Biochemist: The target is a plasmid stabilization protein from Planctomycetia, possibly just one domain of it: MNGRISKRRAAERDLVDVFHYYLSKKTLKTARGFLTQAEATFERLAKMPSLGTRYHLPGRDDVEVRYMPISRFRMYIVFYRPATDGVEILRVIHGARDIESLAGLHPG

The starting binder is an antibody Fv: VH: EVQLVESGGGLVQPGGSLRLSCAASGFTSLFVFTHWVRQAPGKGLEWVAYIYGEKQSPSYADSVKGRFTISADTSKNTAYLQMNSLRAEDTAVYYCARQNIKVSGGGAEYYWGQGTLVTVSS VL: DIQMTQSPSSLSASVGDRVTITCRASQSIGNYLAWYQQKPGKAPKLLIYSASSLQSGVPSRFSGSRSGTDFTLTISSLQPEDFATYYCQQDYSIFWTFGQGTKVEIK

A model of the two together, with the target as the first chain:
């Protein structure tokens, strides 16, 4: 029942950036906990790709982008798209950022 | 395939400066933490500094803070250690090491260079 | 700082002996501990990562284990090429710390 999880390079960079942020506070337990909870969230989305909220891209109703907070790290939002046998993780972004100005949310 | 080559070691007087380089080849990832680790003659390993090259975010051991500066040029796949106000106790072989963080599970891969000798002596 | 206390500082052993080296962390670090082998004039070589996982290309006579904050490197049957200095290293923090090393000598 577990679908595939693929991550765009921008999403992998986002994950390592957050990991490093928590390391800069000498809180490795939290940093590794973030990656664990992120992966657990991705696994839930891969099982149920429609679970997140539809994110509407201006002028691109033909593209399905969804979002969901990361479990236990709800200030970080996963942006993903459903894929044939799972999900593609597009970005992992702090919810206080200007999400619409960020590169990498648009398909292609 | 992955290689790290340190250079820039040599003999220097106390109070002097040296710049070490760590050139990497065979790496394709931008998600690399570069560390400097030193080993004084006959002694154990001592961590010196790291940098997360993508963000140019350095940190230092207390023993070198304020005297050493780590930097990275990601376009050249090279990290640098600028060492100022050198002291005799800085005499060591300096290794660079690269740490890749696996985003799934948080594990790490480590790669080490062969080291470059710094001697601080009158 | 996370201090790593390694023992013994040196030991003498014969080829074929079982060798055990211990390392204690000053706080809980989970399984985030590595073991390295270092020969004179060479860089450290990773043997064990995550406390007990064998690095690719490392002989199966090397093993690692954890009990709480105590970590053990075991060489089940010492070979001539195993005479070296061994270090533990915590990678729980990005601010690495190493044990002081254990020199394994012949006889």
């Amino acid at each position: 029942m577990n679908g595939r999880i693929s991550k765009r390079r921008a999403a992998e960079r986002d994950l390592v950036d957050v990991f490093h942020y928590y390391l800069s506070k000498k809180t490795l337990k939290t940093a590794r906990g973030f990656l664990t909870q992120a992966e657990a969230t991705f696994e839930r989305l891969a099982k149920m790709p429609s679970l997140g909220t539809r994110y509407h891209l201006p002028g691109r109703d033909d593209v399905e982008v969804r979002y969901m907070p990361i479990s236990r790290f709800r200030m970080y939002i996963v942006f993903y798209r459903p894929a044939t046998d799972g999900v593609e993780i597009l970005r992992v972004i702090h919810g206080a950022r200007d999400i619409e100005s960020l590169a990498g949310l648009h398909p292609g | 395939e992955v290689q790290l080559v340190e250079s820039g070691g040599g003999l220097v007087q106390p109070g002097g400066s040296l710049r070490l380089s760590c050139a990497a080849s065979g790496f394709t990832s931008l998600f690399v933490f570069t560390h400097w680790v030193r080993q004084a003659p006959g002694k154990g390993l001592e961590w010196v500094a790291y940098i997360y090259g993508e963000k140019q975010s350095p940190s230092y051991a207390d023993s070198v803070k304020g005297r050493f500066t780590i930097s990275a040029d990601t376009s050249k796949n090279t990290a640098y250690l600028q060492m100022n106000s050198l002291r005799a106790e800085d005499t060591a072989v300096y290794y660079c090491a690269r740490q890749n963080i696996k985003v799934s599970g948080g594990g790490a891969e480590y790669y080490w260079g062969q080291g470059t000798l710094v001697t601080v002596s009158s | 700082d996370i201090q790593m206390t390694q023992s013994p500082s040196s030991l003498s052993a014969s080829v074929g002996d079982r060798v055990t080296i211990t390392c204690r962390a000053s706080q809980s670090i989970g399984n985030y501990l590595a073991w390295y082998q270092q020969k004179p004039g060479k860089a450290p070589k990773l043997l064990i990562y995550s406390a007990s996982s064998l690095q690719s290309g490392v002989p199966s006579r090397f093993s690692g284990s954890r009990s709480g904050t105590d970590f053990t490197l075991t060489i089940s049957s010492l070979q001539p090429e195993d005479f070296a200095t061994y270090y533990c290293q915590q990678d729980y923090s990005i601010f690495w710390t190493f044990g002081q090393g254990t020199k394994v000598e012949i006889k």

Which site are we looking at?

Structural biologist: A mostly helical surface running from E12 to F42, plus K7 on a strand. Target residues carry no prefix, while H: and L: mark the antibody's heavy and light chains, each numbered sequentially. All structures and outcomes here are computed, not measured. The starting design, our first working design, has no reliable placement on the target.

Biochemist: What happens with H:F31→D and H:I101→L?

Structural biologist: Predicted binding is reduced. CDR-H1 trades an aromatic ring for a charge, and CDR-H3 gets a differently branched side chain. Neither design docks convincingly, so contacts cannot explain the drop.

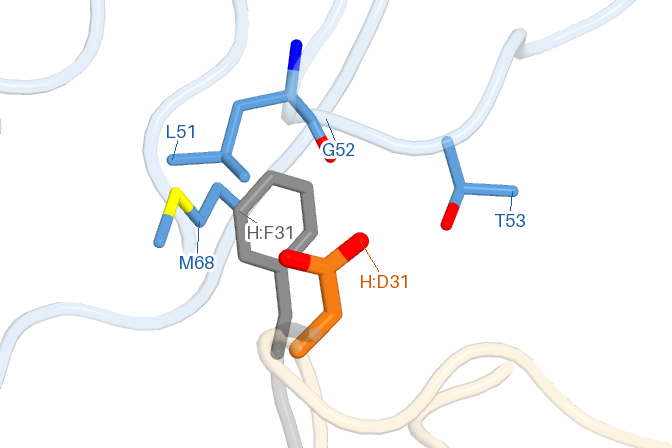
H:F31→D near target L51, G52, T53 and M68, with the old binder laid onto the new pose; close-ups show old side chains gray, new ones orange and target residues blue. The close-ups each come from a single predicted structure, whose polar contacts are dashed; a bond that most other predictions lack is treated as absent in the text.

Biochemist: And H:S57→A, H:S104→G and L:D91→S?

Structural biologist: That variant is less likely to bind, by the model. It removes hydroxyls from CDR-H2 and CDR-H3 and a charge from CDR-L3, and its position remains uncertain.

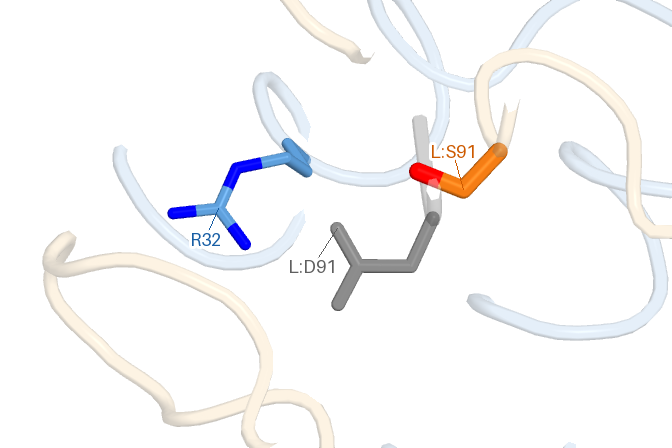
L:D91→S with target R32.

Biochemist: How about H:Y52→T, H:G106→F and L:D91→T?

Structural biologist: They are predicted to be damaging together. CDR-H2 loses a ring and CDR-H3 gains one in place of a flexible glycine, but there is no dependable interface to interpret.

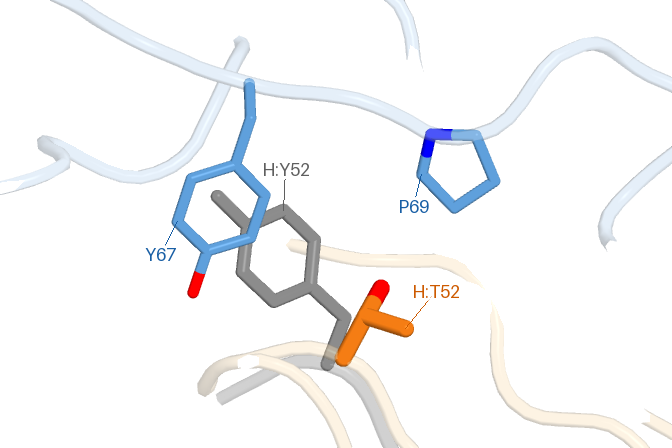
H:Y52→T near target Y67 and P69, with the old binder laid onto the new pose.

Biochemist: What of H:T28→W with H:Y52→H?

Structural biologist: The variant is predicted to bind more weakly. With a bulky indole in CDR-H1 and a smaller, polar ring in CDR-H2, the antibody still finds no clear place to sit.

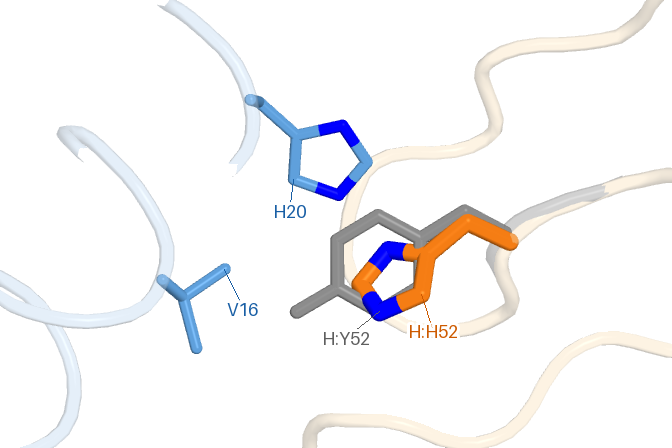
H:Y52→H near target V16 and H20, with the old binder laid onto the new pose.

Biochemist: Suppose we take H:L30→D, H:Y52→N and L:Y92→P?

Structural biologist: Predicted binding is reduced. These swaps strip hydrophobic or aromatic surface from CDR-H1, CDR-H2 and CDR-L3, though without a trustworthy complex I cannot say which matters.

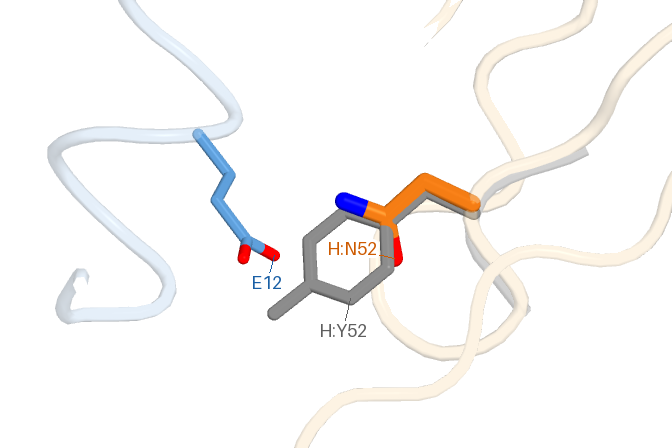
H:Y52→N near target E12, with the old binder laid onto the new pose.

Biochemist: What do H:S104→L and L:Y32→D do?

Structural biologist: By the model, they make binding less likely. CDR-H3 becomes greasier and CDR-L1 more acidic, and the docking stays unresolved. The starting sequence remains the working design.

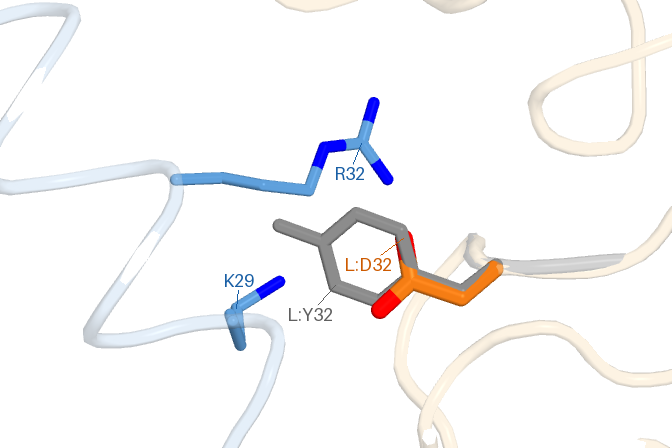
L:Y32→D near target K29 and R32, with the old binder laid onto the new pose.

Biochemist: And H:Y52→F with H:V103→M?

Structural biologist: Predicted binding is greatly improved, and this becomes the working design. There is now a well-defined complex. H:F52 lies against target V16, F19 and H20, while H:M103 in CDR-H3 reaches L15, L35 and E39.

That patch is largely nonpolar. Phenylalanine may suit it by keeping the ring without a hydroxyl to bury, and methionine by reaching farther than valine. The swaps arrive together, so neither can claim the gain alone.

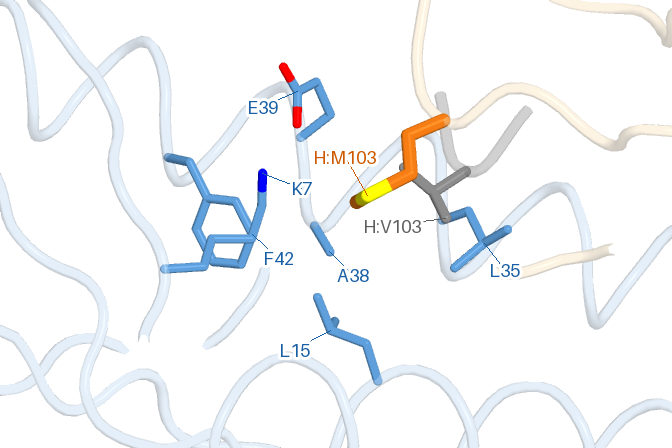
H:V103→M among target K7, L15, L35, A38, E39 and F42.

Biochemist: From there, what about L:S93→T and L:I94→L?

Structural biologist: The pair is predicted to be advantageous, and both are carried forward. In CDR-L3, L:T93 only grazes target L28, as the serine did. L:L94 keeps the isoleucine's contact with L23 and adds L28, although H:I101 loosens against F19 and R32. Leucine's branching may fit the target's neighbouring leucines better, but its effect isn't isolated.

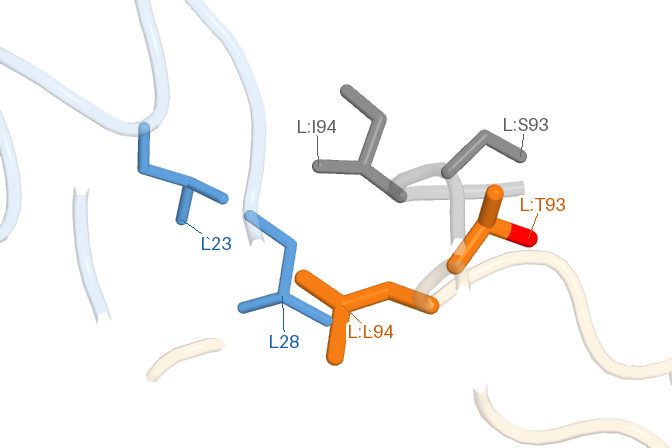
L:I94→L and L:S93→T with target L23 and L28.

Biochemist: How does the combination of H:F31→D, H:K55→Y and L:T93→L fare?

Structural biologist: It is far less likely to bind, by the model, and the defined complex is lost. In the working design, H:F31 nestles among target L15, V16, F19 and L35, a poor setting for a carboxylate. H:K55 in CDR-H2 lies along V16, D17 and H20 and forms a salt bridge with D17, which tyrosine cannot do. Either swap could be responsible, and L:T93→L isn't cleared just because the threonine only brushed L28.

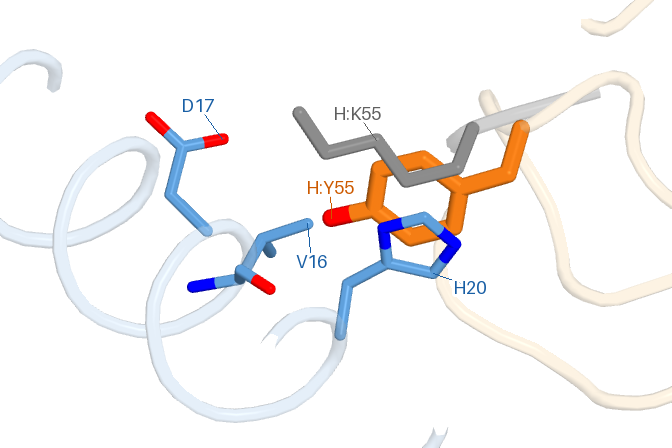
H:K55→Y near target V16, D17 and H20, with the variant laid onto the earlier design's pose.

Biochemist: What about H:F31→W with H:G106→F?

Structural biologist: Predicted binding is reduced. Tryptophan meets the same hydrophobic residues as H:F31, while H:F106 loses the glycine's faint contact with target R32 and T36. Elsewhere, H:E54 gains a salt bridge to R13 and L:D91 a backbone hydrogen bond to R32, but H:K55 rests less closely against D17. The added bulk may shift the loops unhelpfully, though the contacts don't settle it.

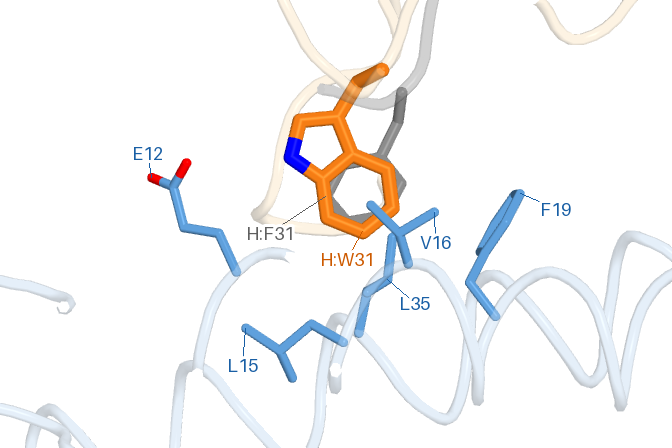
H:F31→W among target E12, L15, V16, F19 and L35.

Biochemist: And H:F52→M with L:D91→E?

Structural biologist: This variant is predicted to bind more weakly than the working design. Methionine keeps target F19 and H20 but loses V16, suggesting that a flat ring covers this spot better. L:E91 still skims L28 but gives up the aspartate's slight contact with R32. H:I101 moves closer to R32, and H:K55 again eases away from D17.

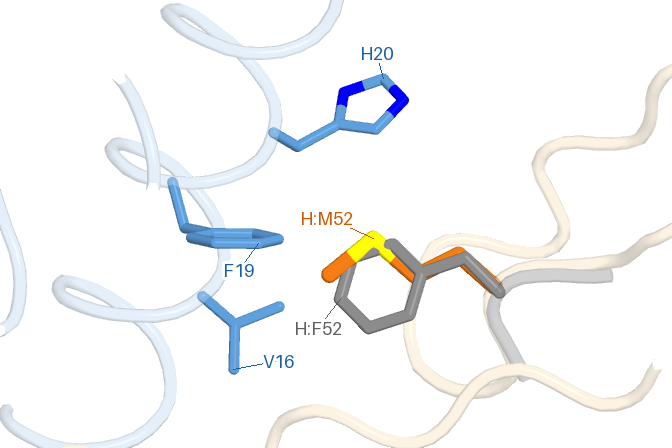
H:F52→M with target V16, F19 and H20.

Biochemist: What comes of H:F33→M, H:I101→Y and H:G105→H?

Structural biologist: They are predicted to be severely damaging. H:F33 in CDR-H1 sat firmly against target F19 and L23, whereas methionine only brushes those and L28. H:Y101 makes fuller contact than isoleucine with F19, L28 and R32, and hydrogen-bonds to R32. H:H105, like the glycine, has no lasting partner.

H:M103 also picks up A38, and L:D91 forms a salt bridge with R32. My inference is that these gains cannot replace the ring at H:33, although the larger tyrosine could itself disturb the fit.

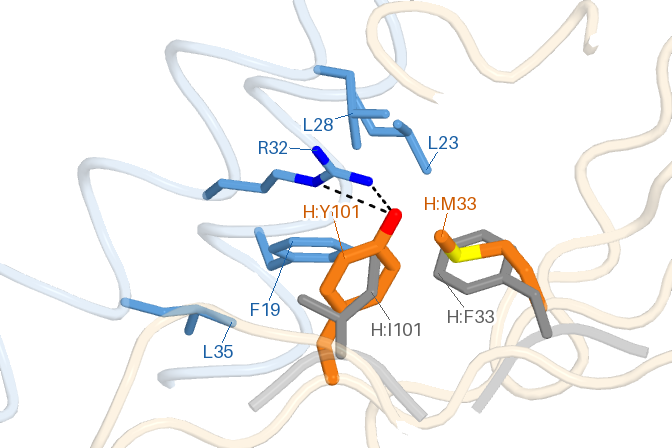
H:I101→Y and H:F33→M with target F19, L23, L28, R32 and L35.

Biochemist: How do H:E54→R, H:G105→T and H:A108→S compare?

Structural biologist: Predicted binding is improved, making this the working design. The swapped residues' own contacts change little. H:R54 leans on target V16 as the glutamate did, H:T105 now just reaches T36, and H:S108 grazes R32 as the alanine did.

Nearby, however, H:G106, L:D91 and L:Y92 gain backbone hydrogen bonds with R32. The CDR-H3 swaps may settle the loops around that arginine, and a positive charge at H:54 may suit a helix bearing E12 and D17. I cannot separate those possibilities.

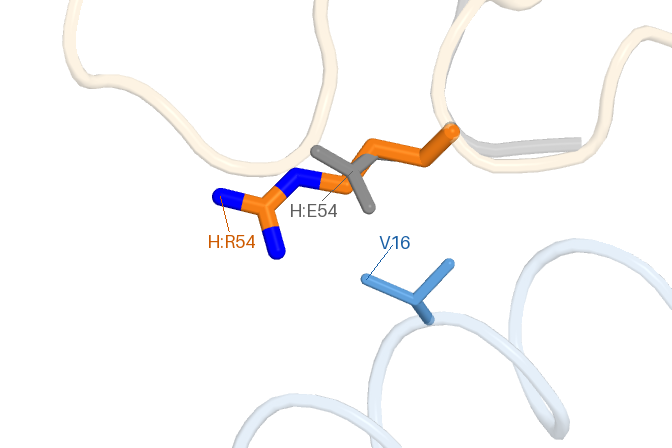
H:E54→R with target V16.

Biochemist: What about H:S108→G, L:Y32→H and L:T93→Y?

Structural biologist: By the model, that variant is less likely to bind. Glycine drops the serine's light contact with target R32. L:H32 stays against R32, as the tyrosine did, and adds a hydrogen bond, while L:Y93 still only skims L28. Meanwhile, L:Y92 loses its backbone hydrogen bond with R32, and H:S57 no longer sits snugly against H20. Those indirect losses may outweigh the new bond.

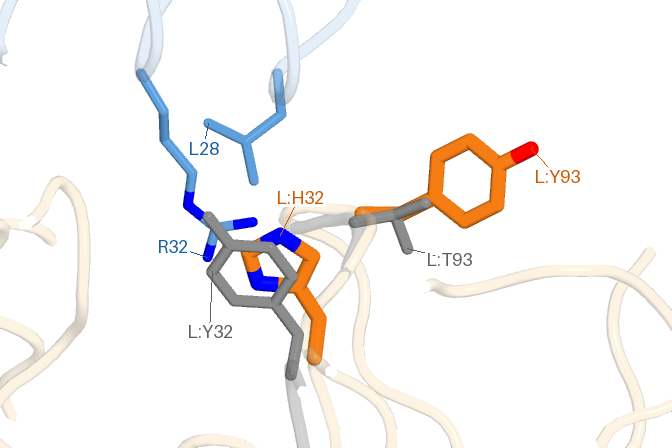
L:Y32→H and L:T93→Y with target L28 and R32.

Biochemist: And H:F31→D with L:Y32→R?

Structural biologist: Predicted binding is sharply reduced, and the model can no longer place the antibody reliably. Aspartate replaces the ring that met target L15, V16, F19 and L35. Arginine replaces the tyrosine lying against R32, potentially bringing like charges together. Both are plausible causes. Every variant containing H:F31→D has lower predicted binding, but that swap never appears alone.

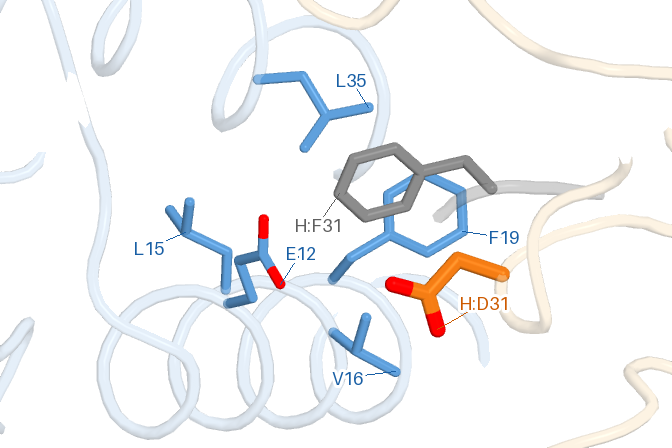
H:F31→D near target E12, L15, V16, F19 and L35, with the variant laid onto the earlier design's pose.

Biochemist: Which design is best overall?

Structural biologist: The working design, carrying H:Y52→F, H:E54→R, H:V103→M, H:G105→T, H:A108→S, L:S93→T and L:I94→L. It has a confidently modelled interface and is far more likely to bind than the start, by the model.

Its sequence is: VH: EVQLVESGGGLVQPGGSLRLSCAASGFTSLFVFTHWVRQAPGKGLEWVAYIFGRKQSPSYADSVKGRFTISADTSKNTAYLQMNSLRAEDTAVYYCARQNIKMSTGGSEYYWGQGTLVTVSS VL: DIQMTQSPSSLSASVGDRVTITCRASQSIGNYLAWYQQKPGKAPKLLIYSASSLQSGVPSRFSGSRSGTDFTLTISSLQPEDFATYYCQQDYTLFWTFGQGTKVEIK

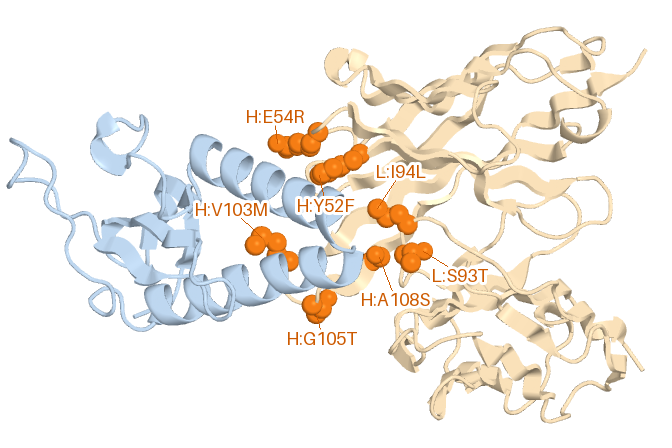
The whole final complex, with the target pale blue, the binder pale orange and side chains that differ from the start as orange spheres.

Biochemist: So what does this target want from a binder?

Structural biologist: The predictions favor hydrophobic coverage of its helices. Phenylalanines at H:31, H:33 and H:52 surround target F19 and between them reach L15, V16, H20, L23 and L35. Methionine at H:103 extends to L15, L35 and E39, leucine at H:30 meets E12 and V16, and leucine at L:94 covers L23 and L28.

Around that core, they favor specific polar partners: lysine at H:55 for D17, and serine at H:57 to hydrogen-bond with H20. Target R32 is met by the tyrosine ring at L:32 and by backbone hydrogen bonds involving H:G106, L:D91 and L:Y92, the last of which also lies against K29.

They argue against a charge or a larger ring at H:31, methionine in place of the rings at H:33 and H:52, losing the lysine at H:55, bulk at H:106 and a positive charge facing R32. Each warning rests on combined swaps, so individual blame is inferred. An extra hydrogen bond or salt bridge does not guarantee better predicted binding, especially when existing contacts loosen to accommodate it.